# A minibinder for the edge of a Klebsiella HecA adhesin repeat

The binder covered an exposed strand edge and the neighbouring loops of a HecA family adhesin repeat protein from the Klebsiella/Raoultella group. The first strand of this 71-residue minibinder paired with that edge, and its helix lay alongside.

Target: MLPARLTLPRDITAKANDTLSAQGQMTAGQNLTISATTLTQDGKLLAHNRVQLNAGTLNNSGFVQGASLSVGSATLSNSGSLLSGGNLTVNTNDFTQSGSTGAKGKADISASGKLTNTGALVSDDALALKAQDVTQNGVLSGGKGLMVNAQTLTSGKIR

Starting binder: VRALRPNEVELEMRFELEVLRRSGGRITADTVEVVYRVIVPDDEESIQRAMRTAERLADEAEAANEELLRQ

This is the structural model for those sequences.
């Protein structure tokens, strides 16, 4: 006896005017798009092609993965995993990165305010990081190049 | 269509279903887009139930088409 046929939606779009609390699994055969004023993600957000996350405040403590990943927010806090099998784009004001943010392709990260990295922020290709203030105490790596453009850069005592 | 209230989530799930037809001894393949749109409370059980319901309905639509092809 075979289990019920597994028919994934090609695309999933989830919208909330206020809070969206993602604690389970959403898997799209191609594209997953989530928009909310506050997105609290502690589950698994998976797409075979693109994941697009739009929020005023985005808190990720779970797992996000696509073949491309784009995040737009005013505040981004990542203690979980934000992963792309290709390119990764982050546009935010404040980015607190304590988990893993990674791309196999290019990673372009723009924070108009403060970026704090205590976890792993890596790309297998070029990693471009732009922010007003950068506090770097974790792993920051671009396999084909690393560019940091900041007004203020503070690094911890890491040896 | 109504505006979303606080603590509501609108889910739109698009499925691409393959439809096989026999015409004159040939089998052709077409694709049909099926869209399920629902508004649910912002809680995990409601969101997961809506997704499971949409996936089940999409499975049933494909199964019904395959049965018609055998006839």
């Amino acid at each position: 006896m075979l289990p019920a046929r597994l028919t994934l939606p090609r695309d999933i779009t989830a919208k909330a005017n206020d809070t969206l609390s993602a604690q389970g699994q959403m898997t799209a055969g191609q594209n997953l798009t989530i928009s909310a004023t506050t997105l609290t993600q502690d589950g698994k957000l998976l797409a075979h092609n693109r994941v697009q996350l739009n929020a005023g405040t985005l808190n990720n403590s779970g797992f996000v993965q696509g073949a491309s990943l784009s995040v737009g927010s005013a505040t981004l806090s990542n203690s979980g995993s934000l992963l792309s099998g290709g390119n990764l784009t982050v546009n935010t004001n404040d980015f607190t990165q304590s988990g893993s943010t990674g791309a196999k392709g290019k990673a372009d990260i723009s924070a108009s305010g403060k970026l704090t990295n205590t976890g792993a922020l890596v790309s297998d290709d070029a990693l471009a990081l732009k922010a007003q203030d950068v506090t770097q105490n974790g792993v920051l790596s671009g396999g084909k190049g690393l560019m940091v453009n900041a007004q203020t850069l503070t690094s911890g005592k890491i040896r | 269509v109504r505006a979303l209230r606080p603590n509501e989530v609108e889910l739109e799930m698009r499925f691409e279903l393959e439809v096989l037809r026999r015409s004159g001894g040939r089998i052709t393949a077409d694709t049909v887009e099926v869209v399920y749109r629902v508004i649910v409370p912002d809680d995990e059980e409601s969101i997961q139930r809506a997704m499971r319901t949409a996936e089940r309905l999409a499975d049933e639509a494909e199964a019904a088409n395959e049965e018609l092809l055998r006839q």

All structures and effects on binding were computed with a model, not measured. Mutations and numbered positions refer to the binder, and target residues are labelled as such. Each variant was built on, and compared with, the best design so far.

## The strands and the helix face

M13->N in the first strand, with E33->Y in the second, was predicted to diminish binding greatly. M13 had rested against target P9, whereas N13 hydrogen-bonded to target R10. Y33 gave up the glutamate's salt bridge to that arginine, and the helix lost contacts with target T7 and P9. A neutral hydrogen bond may have been a poor substitute for the charge pair.

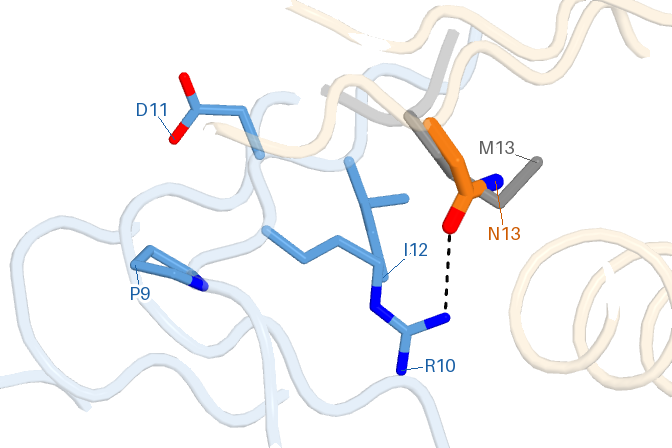
M13->N near target P9, R10, D11 and I12, with the old side chain gray, the new one orange and target residues blue. Dashes in these pictures mark polar contacts in a single prediction; the text counts only contacts that most of the models share.

Combining E33->Q with the helix mutation A58->L made the design less likely to bind, by the model. Q33, similar in shape but uncharged, only grazed target R10. A58 had scarcely reached target T7, while L58 made a backbone hydrogen bond to target R5 and D59 lost its bond to the T7 side chain. The missing salt bridge was again a plausible cost.

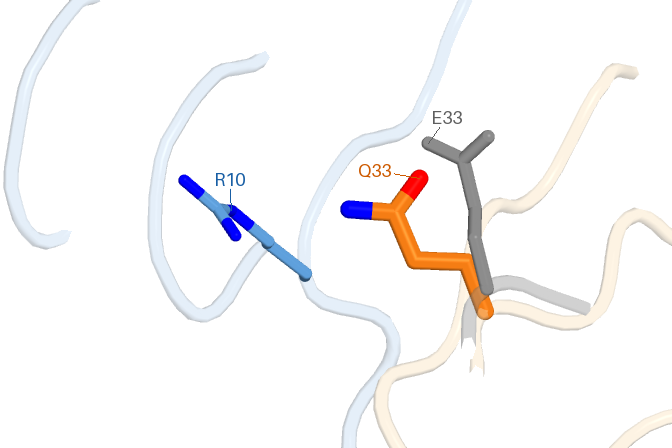
E33->Q beside target R10.

With E12->Y in the first strand and E44->S in the helix, predicted binding fell sharply. Y12 kept the backbone pairing with target T13 and added packing against it. The shorter S44 still touched target Q23 but lost its hold on G24. The E33 salt bridge also disappeared, although that residue was unchanged.

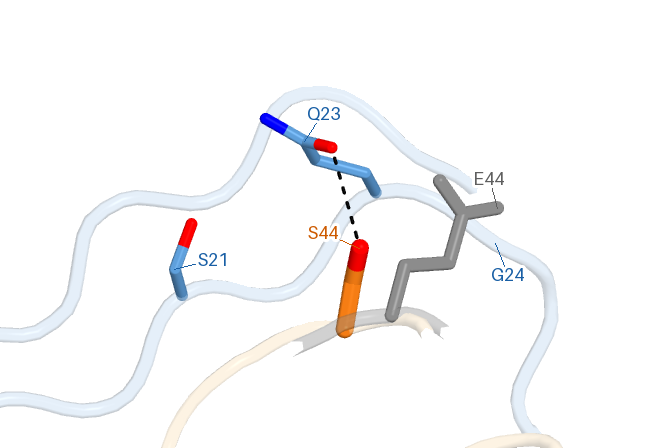
E44->S near target S21, Q23 and G24.

## The leading loop, strand edge and helix

The variant carrying L4->A in the leading loop and E55->R in the helix was much less likely to bind, by the model. A4 kept a backbone hydrogen bond to target N17 but lacked the leucine's packing on target A16 and N17. R55 lay against target T7, where E55 had covered P9, and loop residue D42 let go of target S21. Lost packing could explain the drop, as could a positive charge near this arginine-bearing stretch.

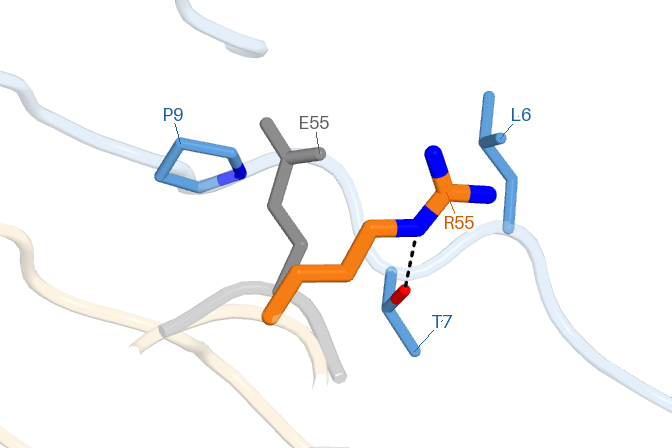
E55->R near target L6, T7 and P9.

Two first-strand mutations, V9->T and E16->F, were together predicted to diminish binding severely. V9 had made a hydrophobic contact with target L20, and E16 a salt bridge with target R10. The model could not place this variant reliably, so what the new side chains did remained unknown.

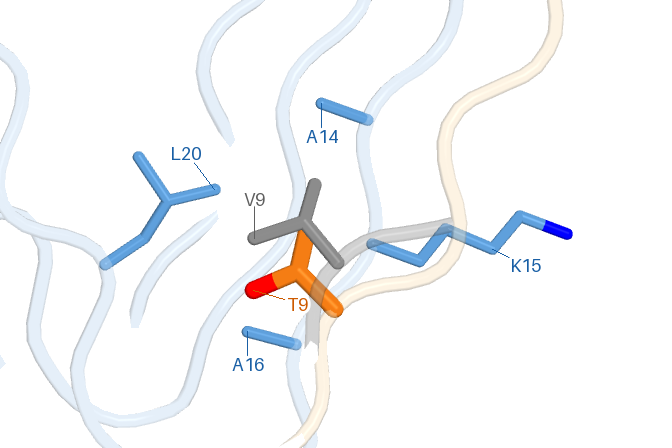
V9->T near target A14, K15, A16 and L20.

L11->M in the first strand and Q48->L in the helix lowered the modelled likelihood of binding. L11 had sat against target A14, which the more flexible methionine only brushed. Leucine at 48 could not replace the glutamine's hydrogen bond to the backbone of target Q25. Both substitutions appeared to loosen the fit.

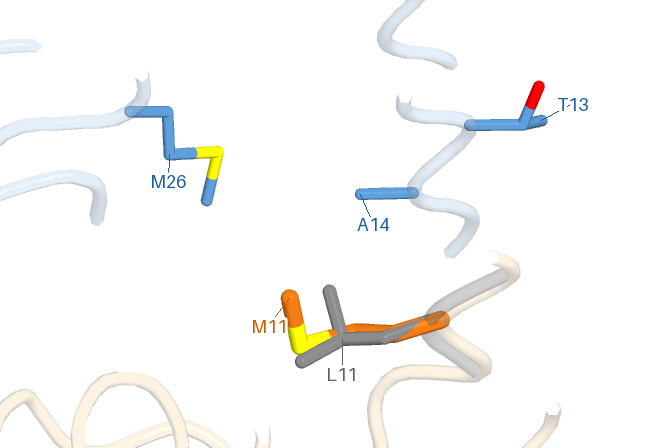
L11->M near target T13, A14 and M26.

A large predicted loss of binding followed L4->P with E55->D. P4 retained its contacts with target N17 but no longer covered A16. D55, with the same charge on a shorter side chain, left target P9 and only skimmed R5 and T7. D42 again lost its side-chain hydrogen bond with target S21.

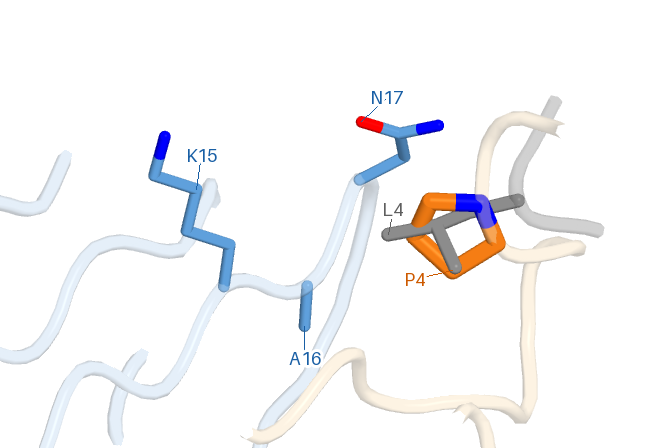
L4->P near target K15, A16 and N17.

At opposite ends of the helix's contact face, E44->S and D59->E were predicted to diminish binding. This time S44 kept the hydrogen bond to the backbone of target G24, though not the packing. E59 still bonded to the backbone of target T7 but lost the bond to its hydroxyl, suggesting that aspartate's length suited the site better. The bond between D42 and the side chain of target S21 was also lost.

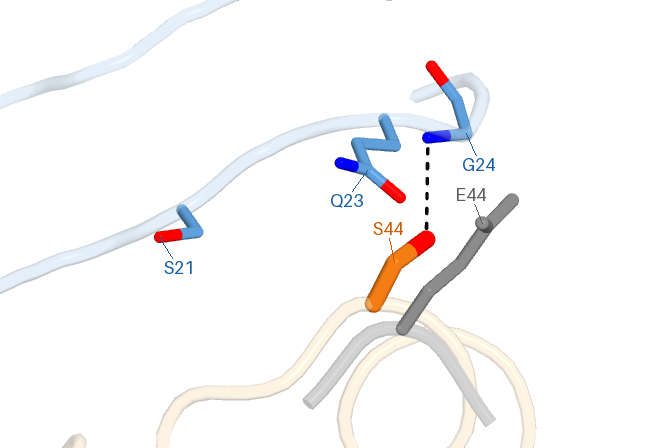
E44->S beside target S21, Q23 and G24.

## The helix and the strand beside it

The helix mutations M51->L and E66->A left predicted binding about the same. M51 had packed against target M26, whereas L51 made only glancing contacts with target I12, Q25 and M26. A66 dropped a faint contact with target R5, and M13 came off target P9. None of these contacts seemed essential.

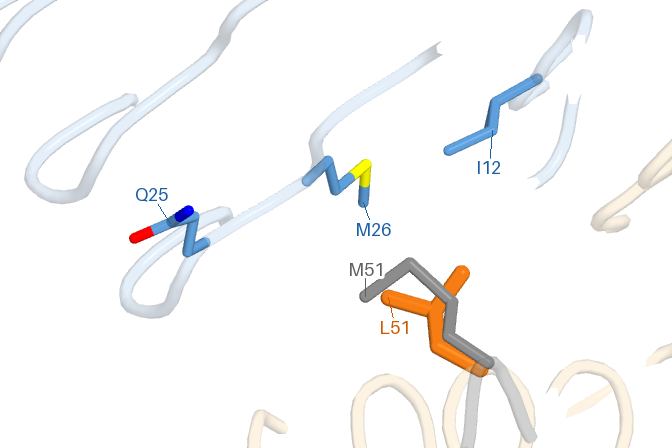
M51->L near target I12, Q25 and M26.

After E8->Q and R14->W in the first strand, the design was about as likely to bind as before, by the model. Residue 8 stayed at the fringe, near target K15 and A16. Like the arginine, W14 paired through its backbone with target R10 and D11 and packed on D11. Backbone pairing can accommodate very different side chains, which probably explained the tolerance.

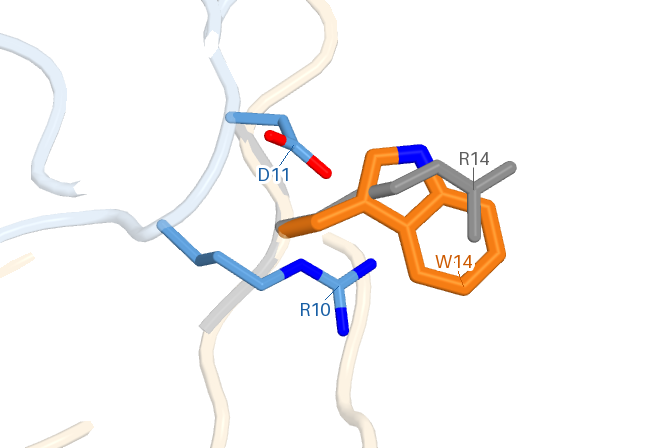
R14->W beside target R10 and D11.

M51->I and L68->A, both in the helix, were predicted to boost binding. I51 touched target M26 only lightly, less than methionine had, and M13 lost its packing on target P9. Residue 68 had no stable target contact before or after. The contacts did not explain the gain, and both mutations were carried forward.

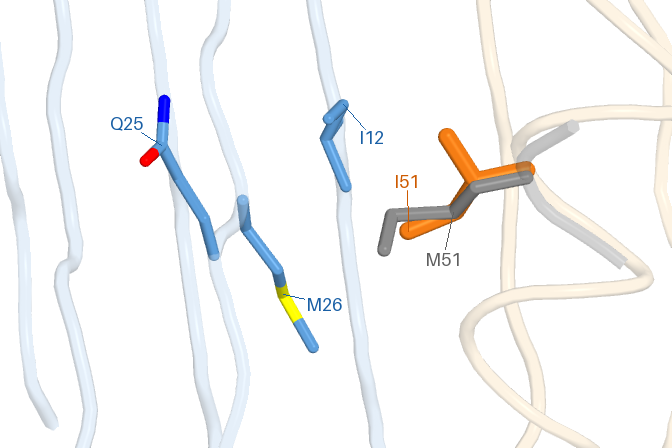
M51->I near target I12, Q25 and M26.

Adding E55->Q and A61->R in the helix made the design more likely to bind, by the model. Q55 kept the packing on target P9, extended it to L6 and hydrogen-bonded to the backbone of T7. Glutamine has glutamate's reach, but its amide can also donate a hydrogen bond. R61, like the alanine, made no lasting target contact. Q55 was thus the likelier contributor, though it was not tested alone. This variant became the best design so far.

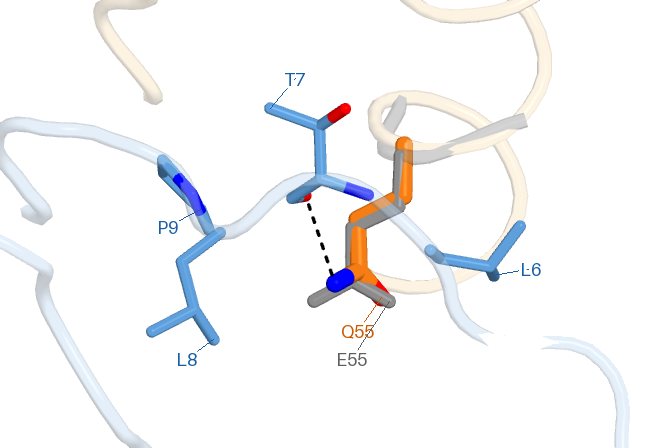
E55->Q near target L6, T7, L8 and P9.

## The paired strand and the flanking loops

In the first strand, E10->Q with E16->D was predicted to diminish binding substantially. Q10 preserved the backbone pairing with target K15. E16 by now only packed on target R10, and D16 added a salt bridge. However, F15 lost target T7 and D42 lost its side-chain contacts with target S21, changes that may have outweighed the new charge pair.

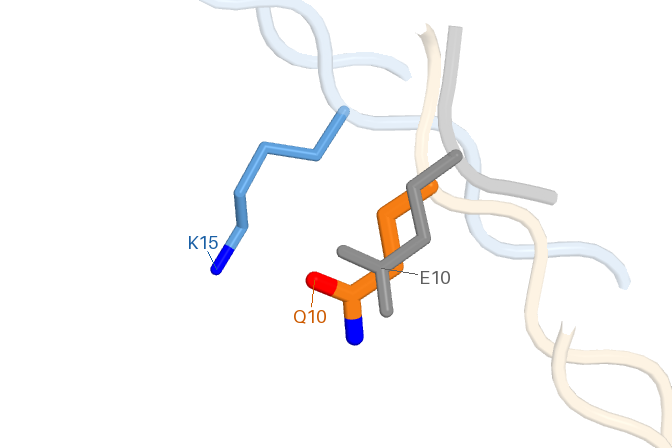
E10->Q beside target K15.

The model rated A3->D in the leading loop, together with F15->A in the first strand, far less likely to bind. Residue 3 had no stable contact in either form. The F15 ring had covered target T7, L8 and P9, while alanine merely grazed target R10. Uncovering this largely nonpolar patch was the probable cause.

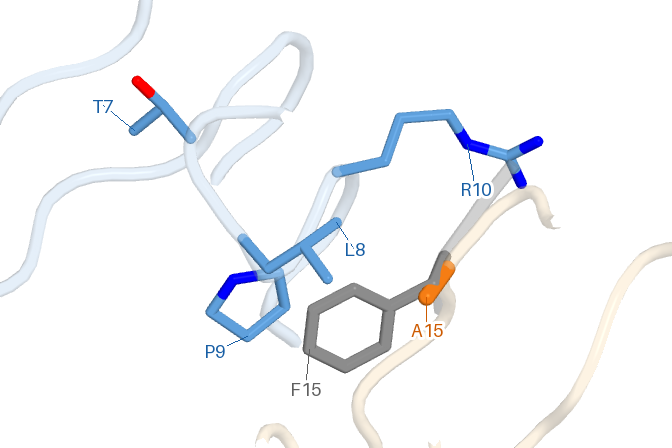
F15->A near target T7, L8, P9 and R10.

Predicted binding dropped steeply with L4->T and E16->Y. T4 gained a hydrogen bond to target N17 but gave up the leucine's packing on target A16 and N17. Y16 still lay against target R10, yet the E33 salt bridge and the D42 bond to the side chain of target S21 were lost. The added polar contact apparently did not compensate.

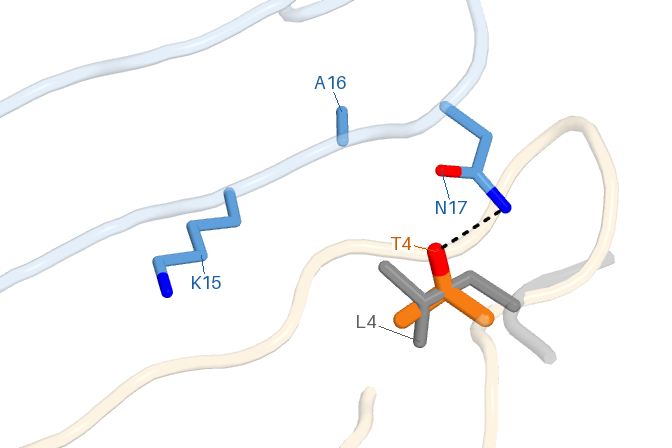
L4->T near target K15, A16 and N17.

L4->A combined with the reversion Q55->E was predicted to diminish binding greatly. A4 again kept only its backbone bond to target N17. E55 still packed on target L6 and P9 but lost the bond to the T7 backbone, and D42 lost its hydrogen bonds to target S21. The result fitted a preference for both L4 and Q55, without separating their effects.

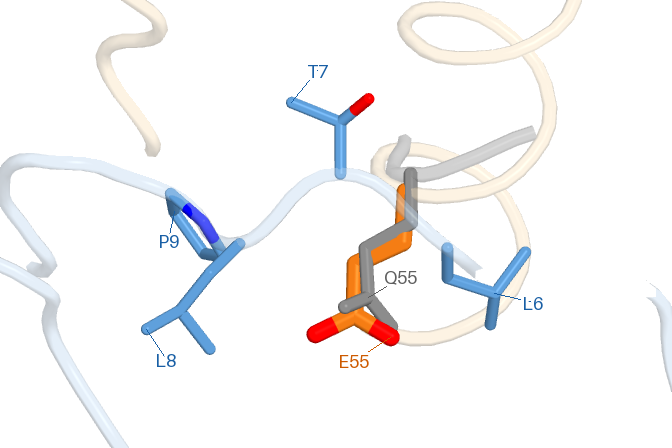
Q55->E near target L6, T7, L8 and P9.

## What the target wants from a binder

The best design overall carried M51->I, E55->Q, A61->R and L68->A. By the model, it was more likely to bind than the starting design, and its interface was predicted with confidence.

Final binder: VRALRPNEVELEMRFELEVLRRSGGRITADTVEVVYRVIVPDDEESIQRAIRTAQRLADEREAANEEALRQ

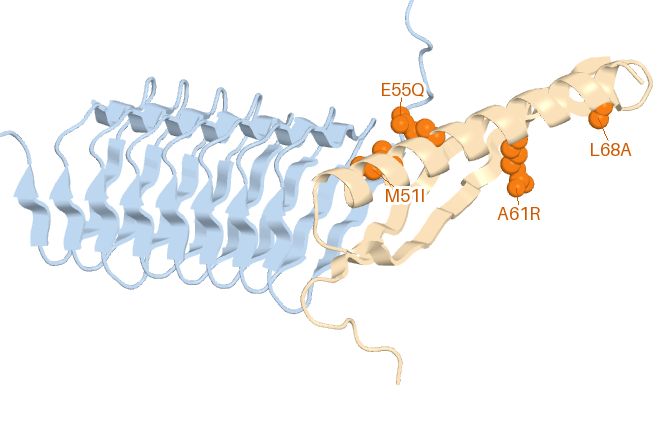
The final complex, with the target pale blue, the binder pale orange and side chains that differ from the start as orange spheres.

The predictions favored a strand whose backbone, at positions 10, 12 and 14, paired with the target's edge from R10 to K15. Hydrophobic side chains supported it: L4 on target A16 and N17, V9 on target L20, L11 on target A14, and the F15 ring across target T7 to P9.

Around that strand, the model favored an acidic residue at 33 facing target R10, and D42 hydrogen-bonded to target S21. On the helix it favored E44 against target Q23 and G24, and polar side chains of suitable length: Q48 for the backbone of target Q25, and Q55 and D59 for target T7. Positions 8, 14, 51 and 66 tolerated the substitutions tried.

The predictions argued against replacing L4 or E16, shrinking F15 or E44, neutralizing E33, or putting arginine or aspartate at 55. Because mutations came in pairs, these single-position preferences remained inferences. Added hydrogen bonds or salt bridges did not rescue predicted binding in variants that lost the hold on target R10 through E33 or on target S21 through D42.